Substitutions in an antibody Fv against a bacterial ArsR-type protein

Our target is a bacterial protein with an ArsR-type helix-turn-helix domain. The site spans several helices and a loop.

Target sequence: MSLPHPNLDQISLANVLSVLGDQTRLAIVGYLACNEGLAVSCGQFSEFGSKTNLSYHLAKLREAGITHTEVAGTSRLISLRRADLDSRFPGLLDSIITAAQELPALERLRDEA

Starting Fv: VH: QVQLQESGPGLVKPSETLSLTCTVSGFSMRLLQIHWVRQAPGKGLEWLGVINHMGQTKYNTPFTSRLTISVDTSKNQFSLKLSSVTAADTAVYYCARGYNRYFDHWGQGTLVTVSS VL: EIVLTQSPDFQSVTPKEKVTITCRASQSVFRYLHWYQQKPDQSPKLLIKHASTLESGIPSRFSGSGSGTDFTLTINSLEAEDAATYYCQQSYSSLRTFGQGTKLEIK

The predicted pose of the binder on its target:
Amino acid sequence: MSLPHPNLDQISLANVLSVLGDQTRLAIVGYLACNEGLAVSCGQFSEFGSKTNLSYHLAKLREAGITHTEVAGTSRLISLRRADLDSRFPGLLDSIITAAQELPALERLRDEA
Amino acid sequence: QVQLQESGPGLVKPSETLSLTCTVSGFSMRLLQIHWVRQAPGKGLEWLGVINHMGQTKYNTPFTSRLTISVDTSKNQFSLKLSSVTAADTAVYYCARGYNRYFDHWGQGTLVTVSS
Amino acid sequence: EIVLTQSPDFQSVTPKEKVTITCRASQSVFRYLHWYQQKPDQSPKLLIKHASTLESGIPSRFSGSGSGTDFTLTINSLEAEDAATYYCQQSYSSLRTFGQGTKLEIK
Repeated sequence: MSLPHPNLDQISLANVLSVLGDQTRLAIVGYLACNEGLAVSCGQFSEFGSKTNLSYHLAKLREAGITHTEVAGTSRLISLRRADLDSRFPGLLDSIITAAQELPALERLRDEA
Repeated sequence: QVQLQESGPGLVKPSETLSLTCTVSGFSMRLLQIHWVRQAPGKGLEWLGVINHMGQTKYNTPFTSRLTISVDTSKNQFSLKLSSVTAADTAVYYCARGYNRYFDHWGQGTLVTVSS
Repeated sequence: EIVLTQSPDFQSVTPKEKVTITCRASQSVFRYLHWYQQKPDQSPKLLIKHASTLESGIPSRFSGSGSGTDFTLTINSLEAEDAATYYCQQSYSSLRTFGQGTKLEIK
């Protein structure tokens, strides 16, 4: 039941930038950064889109090497591959995360509603 | 405006449980983590642990057996309980908002003294 | 556990002088190192995030540098209001840690 993930040397800058060039995937990465060190299940992203749309986006992030998906029983736990991304592209992930926190999708989640 | 405010009793007897509340307003809890940090008089900052809006936690290693952090989203409140306290637990206790792994907003802190 | 060691523990300084505080990590924290200022009887205040990014509203006399294990906080022209204790904090590990603090006093 393990999902495919690229090896460290297979993570390309062009592919990472291409995959992060999407508003929903940036919002997912921003959410993961806010919850780093905690177990985040795929159900916690329901506010970012439909189940089908989220599965697509999570797969794109995983296949680019930005996230890791661990299958734990019936749950899928999502985390950032921070150490790998920082090793390959020092400073890139945090620059993107910092900029992404001002995006409308993440700003709506910061509302008091 | 973003606000965090700690509250709780200022005096706790040794061996009892220290219990504090952090009340938050002005932001959605869904993006952010709430951290607890303490500072003994004249000493440095000590990170205790973190919680998110789903109630998921991580605790600093020395506190894993004594510390419980929880959330009540209906009241915008986070709670800290530290059991079996000693004089070494006397400190100012802060709650802080975690934003991209750094603490951009802090409560004013509340002093808890552990004394007979 | 990632240990952060600050230097010096204490420094008495003259206004308008340049002040340098260092923070050394026991292992690489990349750029996940942040600096806080704490004035007496106040909560800590974020100064610098991710090693070198100045927080909004912080005077430009503050700057940060470094990556990996060695980090520096610089105050280029010290003002009287800068008398405070300064802490570094790493967030590379999910177990956050702080340095022991550096107290600055005005001569």

Every structure and binding outcome here is computed, not measured. Numbering runs sequentially along each chain. Antibody residues carry VH or VL, and unlabelled residues are the target's. Each trial modifies the parent, the best design so far.

1. We begin with VH p.Lys58Ile and VH p.Arg101Asp. The lysine grazes Gly37 and Leu38, while the arginine forms a salt bridge with Glu36 beside Arg82. Predicted affinity falls sharply, and no reliable pose emerges. An aspartate facing Glu36 may be repelled, though either substitution could be responsible.

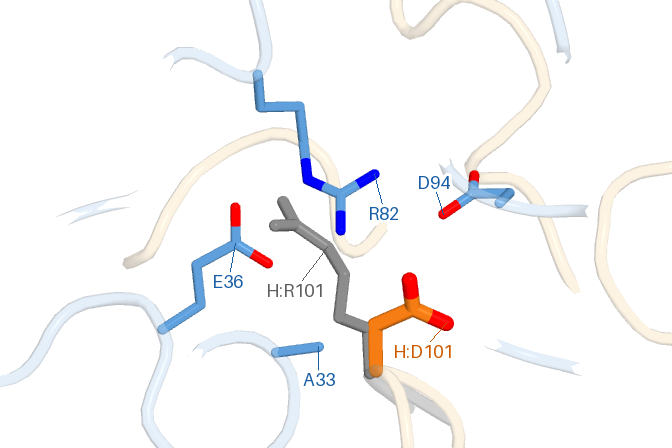
VH p.Arg101Asp is overlaid on the parent's pose near Glu36 and Arg82, with the old side chain gray, the new orange and target residues blue. Here and below, any dashes link polar atoms that lie close in one sampled model; the discussion ignores those that don't recur across predictions.

2. VH p.Gln56Trp replaces a hydrogen-bond partner of Ala39 and Gln44, and VL p.Tyr32His one of Arg82, Asp86 and Asp94. Predicted affinity holds steady. Tryptophan rests against Leu77 and histidine keeps the Arg82 and Asp94 bonds, so new packing may offset lost bonds.

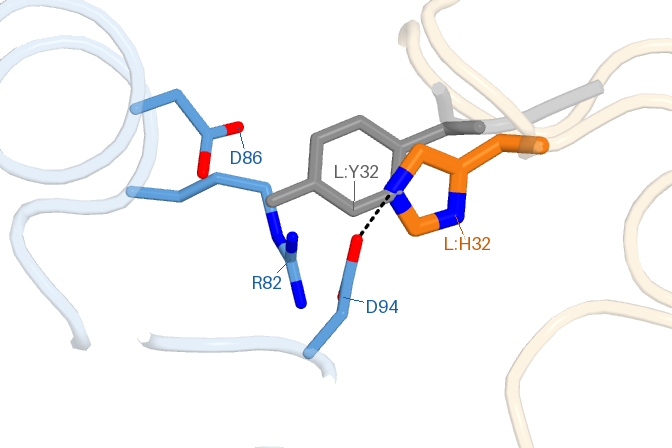
VL p.Tyr32His appears with Arg82, Asp86 and Asp94.

3. Next come VH p.Leu31Asp and VH p.Gln33Asn. The leucine lies against Tyr31, Leu106, Leu109 and Arg110; the glutamine bonds to the backbone of Cys34 and Glu36. Modelled binding is essentially unchanged. Asparagine retains the Cys34 bond, and aspartate pairs with Arg110, perhaps compensating for lost hydrophobic contact.

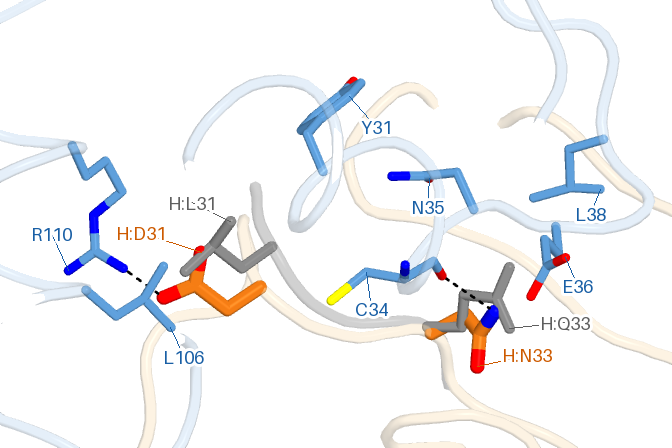
VH p.Leu31Asp and VH p.Gln33Asn appear with Cys34, Glu36 and Arg110.

4. VH p.Gln33Ser and VH p.Gln56Thr shorten two glutamines, the first bonded to Cys34 and Glu36, the second to Ala39 and Gln44. Predicted affinity rises, and this becomes the parent. Serine holds the Cys34 backbone, while threonine meets Leu38 and Ala39. Shorter side chains may seat the target's loop better, since VH Val50 now contacts Leu38 and VH Asn52 bonds to Gln44.

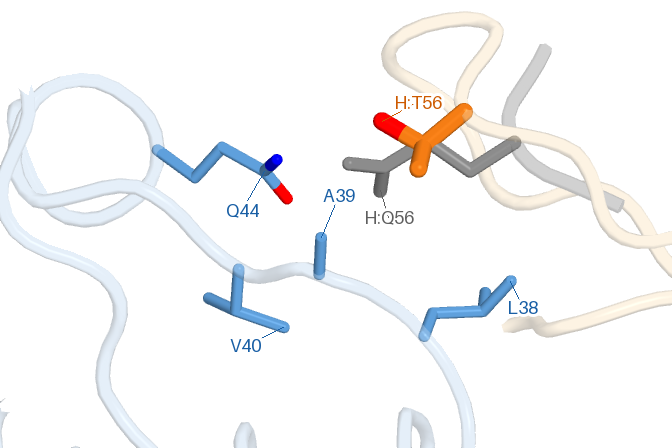
VH p.Gln56Thr appears with Leu38, Ala39 and Gln44.

5. Consider VH p.Arg30Asn with VH p.Asn52Phe. The arginine pairs with Glu47 and Glu112, and the asparagine hydrogen-bonds to Asn35 and Gln44. The predicted loss is large, leaving no dependable complex. Neutral asparagine cannot form salt bridges and phenylalanine cannot supply those hydrogen bonds, so both may contribute.

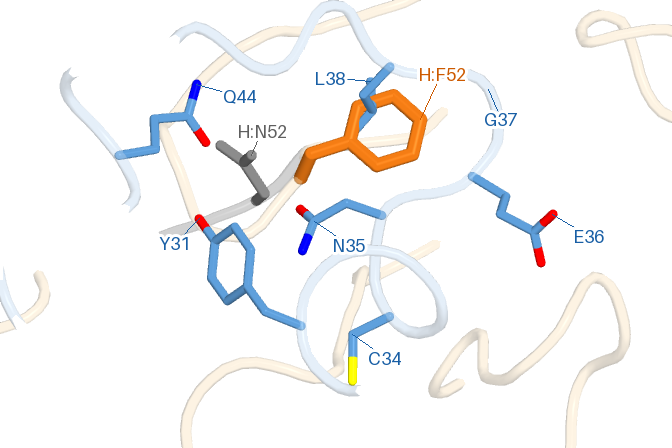
VH p.Asn52Phe is overlaid on the parent's pose near Asn35 and Gln44.

6. VH p.Val50Trp and VL p.Ser94Leu enlarge residues lying against Leu38 and Gly37, respectively. This variant badly underperforms in silico, and its placement is uncertain. There is probably too little room beside the loop for this much bulk.

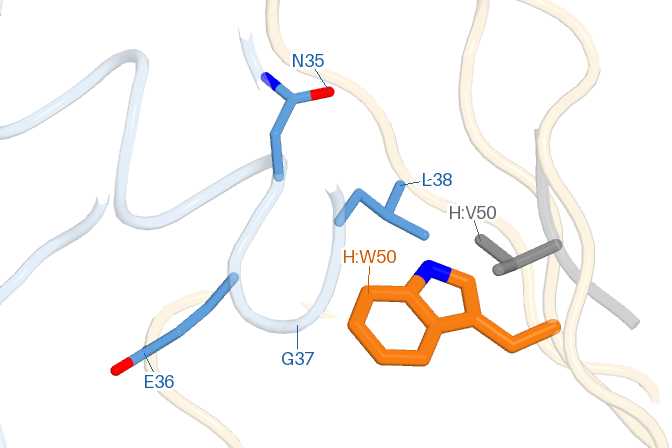
VH p.Val50Trp appears with Gly37 and Leu38.

7. Now take VH p.Lys58Val and VH p.Asn100Asp. The lysine skims Leu38; the asparagine bonds to Arg82, Asp94 and, backbone to backbone, Ala33. Predicted affinity falls steeply, with no trustworthy pose. A negative charge beside Asp94 is a plausible cause, though it is not tested alone.

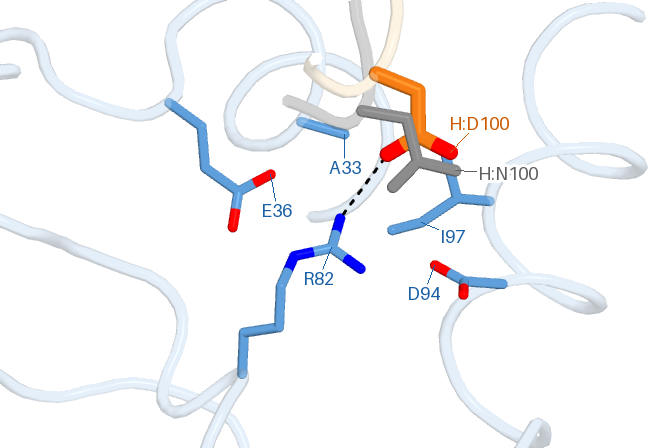
VH p.Asn100Asp appears with Ala33, Arg82 and Asp94.

8. VH p.Met54Ala trims a residue touching Gln44, and VH p.Tyr99Phe removes a hydroxyl from a residue bonded to Gln101 and the Ile97 backbone. The pair is predicted to improve binding and is carried forward. Alanine still reaches Gln44, and the ring still sits against Ala33, Cys34, Ile97 and Gln101. The hydroxyl seems dispensable, but the contacts do not explain the gain.

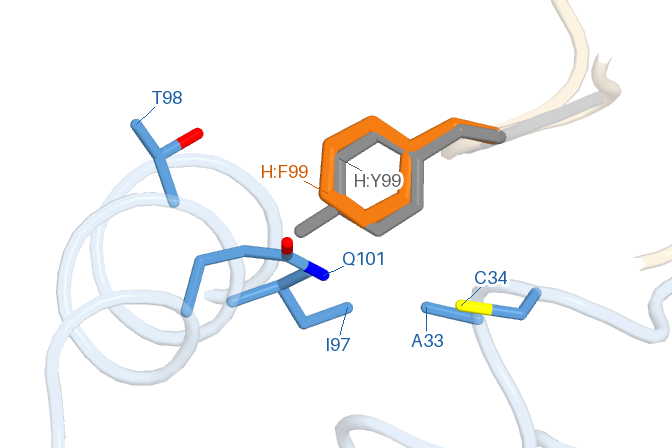
VH p.Tyr99Phe appears with Cys34, Ile97 and Gln101.

9. With VL p.Tyr32His and VL p.Ser94Ile, we change a tyrosine contacting Arg82, Ala83 and Asp86 and a serine against Gly37. A large predicted loss follows. Histidine keeps Arg82 and Asp86, and isoleucine keeps Gly37, but VH residues 52, 54 and 56 lose contacts with Gln44. Histidine is tolerated in trial 2, so suspicion falls on isoleucine shifting the Fv.

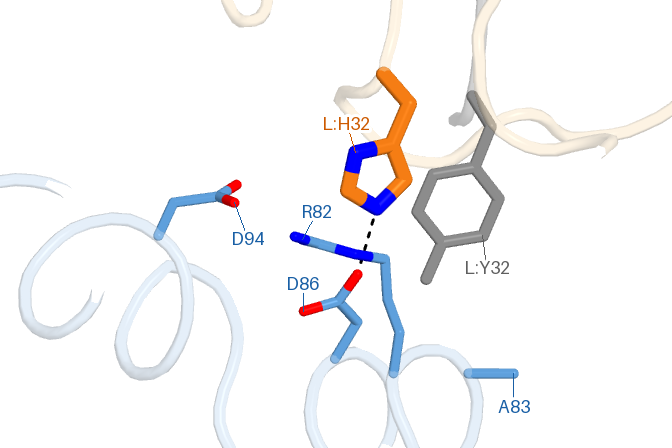
VL p.Tyr32His appears with Arg82, Ala83 and Asp86.

10. This trial combines VH p.Leu31Asn, VH p.Asn100Gln and VL p.Tyr92Gly. The leucine touches Leu106, Leu109 and Arg110, the asparagine bonds to Ala33 and Arg82, and the tyrosine has no lasting contact. The variant outperforms the parent in silico and replaces it. VH Gln100 keeps those bonds, adds others to Asp94 and Thr98, and lies against Ile97. Its extra methylene likely supplies useful reach, as the other new residues make little or no contact, but the credit cannot be separated.

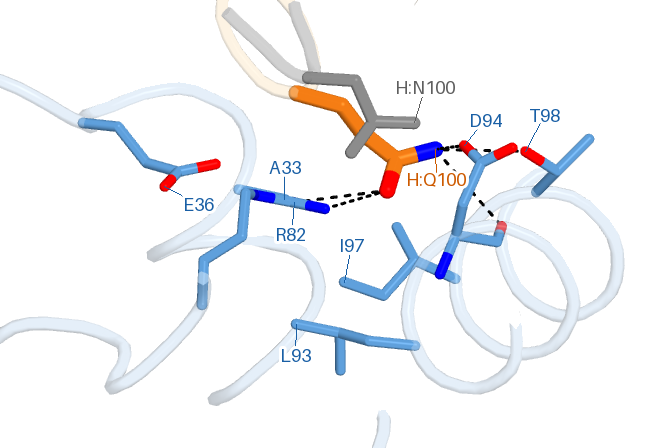
VH p.Asn100Gln appears with Arg82, Asp94, Ile97 and Thr98.

11. VH p.Arg30Ser, VH p.Arg97Tyr and VH p.Phe99Ser alter, in turn, a salt bridge to Glu47, a hydrogen bond to Gln101, and packing against Cys34, Ile97 and Gln101. They are predicted to impair binding severely, and no credible pose remains. Giving up charge pairing and aromatic packing together probably costs too much.

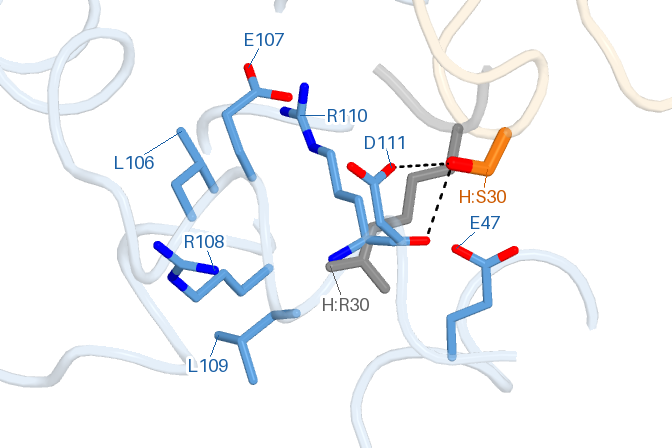
VH p.Arg30Ser appears with Glu47 and Leu109.

12. Next are VH p.Ser33Gln, VH p.Ala54His and VH p.Thr56Asn. Serine bonds to Cys34, alanine touches Gln44, and threonine contacts Leu38 and Gln44. Predicted affinity falls far below the parent's. The new residues bond to Glu36, Tyr31 and Gln44, respectively, but VH Asn52, VH His53 and VH Arg97 each lose a bond. Added bulk may disturb the surrounding network.

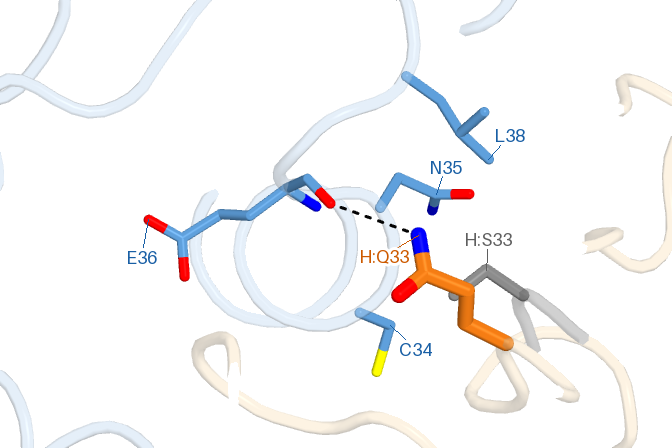
VH p.Ser33Gln appears with Cys34, Glu36 and Leu38.

13. Here we have VH p.Thr57Asn, VH p.Phe99Trp and VH p.Arg101Gly. Threonine brushes Leu38, phenylalanine contacts Cys34, Ile97 and Gln101, and arginine pairs with Glu36. The result is a predicted loss. Asparagine stays peripheral and tryptophan retains the packing, but the salt bridge disappears, along with neighbouring bonds to Thr98 and Gln101. Those polar losses likely matter.

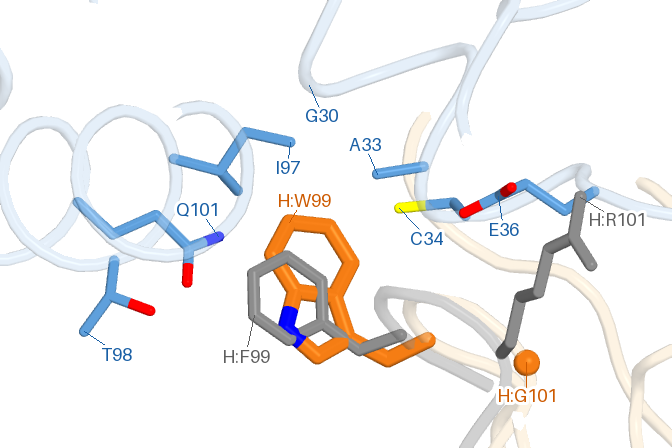
VH p.Phe99Trp and VH p.Arg101Gly appear with Cys34, Glu36 and Ile97.

14. VH p.Val50Tyr and VH p.Gln100Tyr put rings where valine meets Leu38 and glutamine bonds to Arg82, Asp94 and Thr98. Predicted affinity drops heavily, and the complex cannot be placed reliably. Either ring may be too bulky, echoing the tryptophan in trial 6.

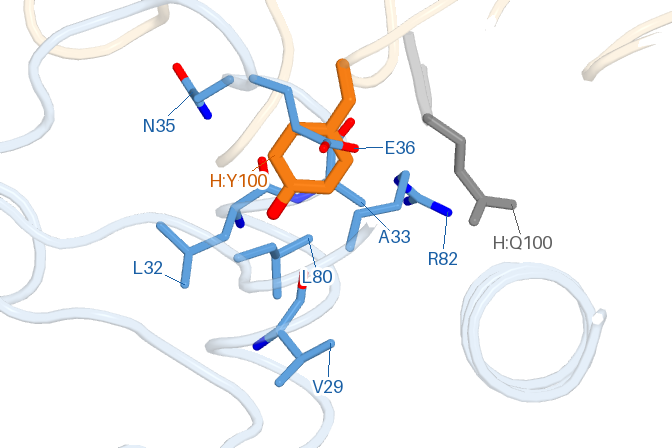
VH p.Gln100Tyr is overlaid on the parent's pose near Ala33, Glu36 and Arg82.

15. VL p.Arg31Gly and VL p.Arg96Tyr replace one arginine that grazes Asp86 and another that bonds to the Glu36 backbone. The pair greatly underperforms in silico. Glycine makes no stable contact, tyrosine scarcely reaches Glu36, and VL Ser94 loses its packing against Gly37. A loosened hold on the loop is the likely reason.

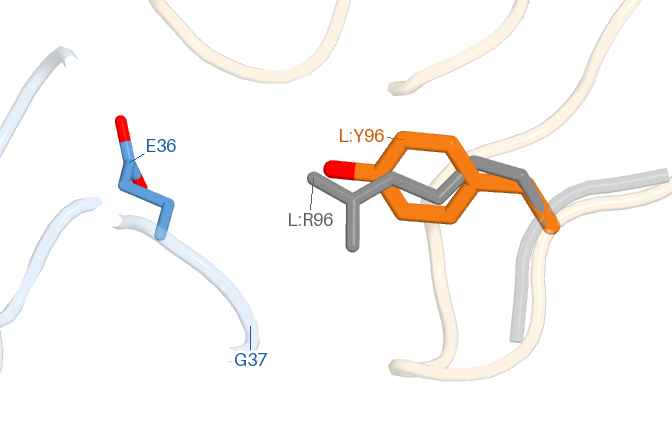
VL p.Arg96Tyr appears with Glu36 and Gly37.

16. We turn to VH p.Leu32Trp, VH p.Lys58Val and VH p.Gln100Asn. Leucine lightly touches Cys34, lysine skims Gly37 and Leu38, and glutamine engages Ala33, Arg82, Asp94, Ile97 and Thr98. Predicted affinity falls. Tryptophan gains packing against Cys34 and Gln101 and valine remains marginal, but asparagine misses Ile97 and Thr98, again suggesting that reach matters.

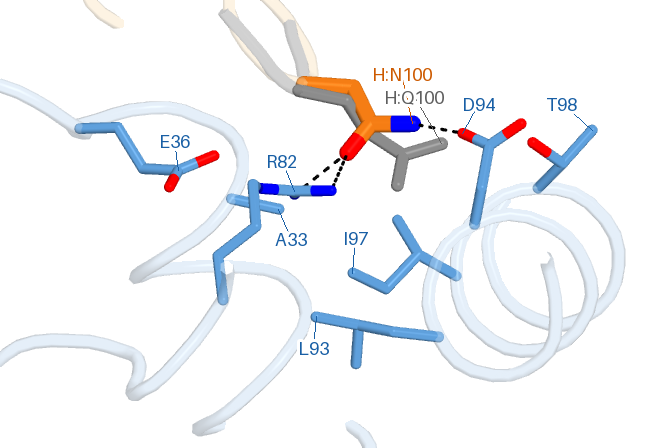
VH p.Gln100Asn appears with Asp94, Ile97 and Thr98.

17. VH p.Gln100Asp changes that same glutamine, while VL p.His50Asn changes a histidine at the edge of Arg82 and Asp94. The predicted loss is large. Aspartate forms a salt bridge with Arg82 but sits near Glu36 and Asp94. Repulsion and lost hydrogen bonds probably outweigh the new pairing, consistent with trial 7.

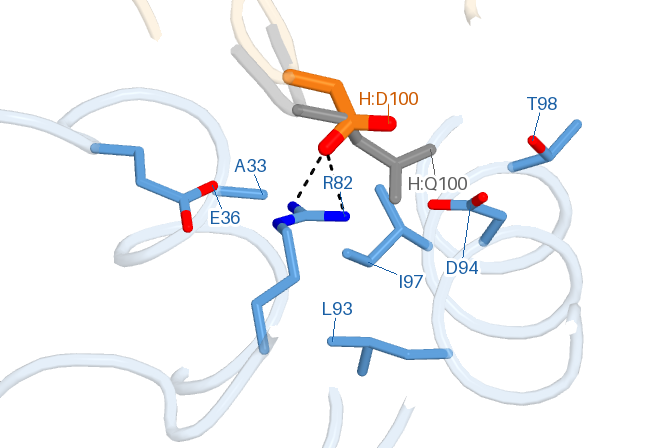
VH p.Gln100Asp appears with Glu36, Arg82 and Asp94.

18. VH p.Leu32Gly removes a side chain that brushes Cys34, and VH p.Phe99Tyr restores the hydroxyl on the ring against Cys34, Ile97 and Gln101. Predicted binding is about level, so the parent stays. The ring packs as before, and a new backbone bond between VH Ser33 and Cys34 may balance the one lost between VH Arg97 and Gln101.

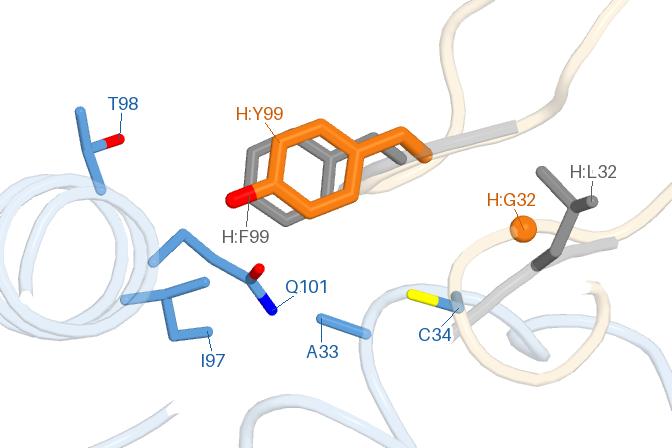
VH p.Phe99Tyr and VH p.Leu32Gly appear with Cys34, Ile97 and Gln101.

The best design comes from trial 10 and far outperforms the start in silico. It carries VH Asn31, Ser33, Ala54, Thr56, Phe99 and Gln100, together with VL Gly92.

Final Fv: VH: QVQLQESGPGLVKPSETLSLTCTVSGFSMRNLSIHWVRQAPGKGLEWLGVINHAGTTKYNTPFTSRLTISVDTSKNQFSLKLSSVTAADTAVYYCARGFQRYFDHWGQGTLVTVSS VL: EIVLTQSPDFQSVTPKEKVTITCRASQSVFRYLHWYQQKPDQSPKLLIKHASTLESGIPSRFSGSGSGTDFTLTINSLEAEDAATYYCQQSGSSLRTFGQGTKLEIK

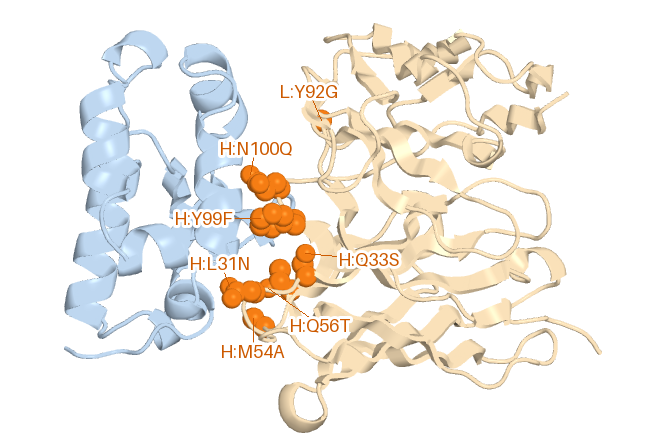
The whole complex shows the target in pale blue, the Fv in pale orange and the side chains that differ from the start as orange spheres.

So what does this target want? Along the helices, the predictions favor a neutral, polar glutamine at VH 100, long enough to span Arg82, Asp94 and Thr98, beside phenylalanine or tyrosine at VH 99 against Cys34 and Ile97. From Cys34 to Gln44, they favor compact residues at VH 33, 50, 54 and 56 and VL 94, with VH Asn52 supplying hydrogen bonds. They also favor keeping the arginines at VH 30, VH 97, VH 101 and VL 96, which engage Glu47, Gln101 and Glu36.

Because the substitutions come in groups, each preference is an inference. Taken together, the predictions argue against aspartate at VH 100 or 101, bulky side chains against Gly37 and Leu38, and new contacts that come at the expense of the hydrogen bonds around Gln44.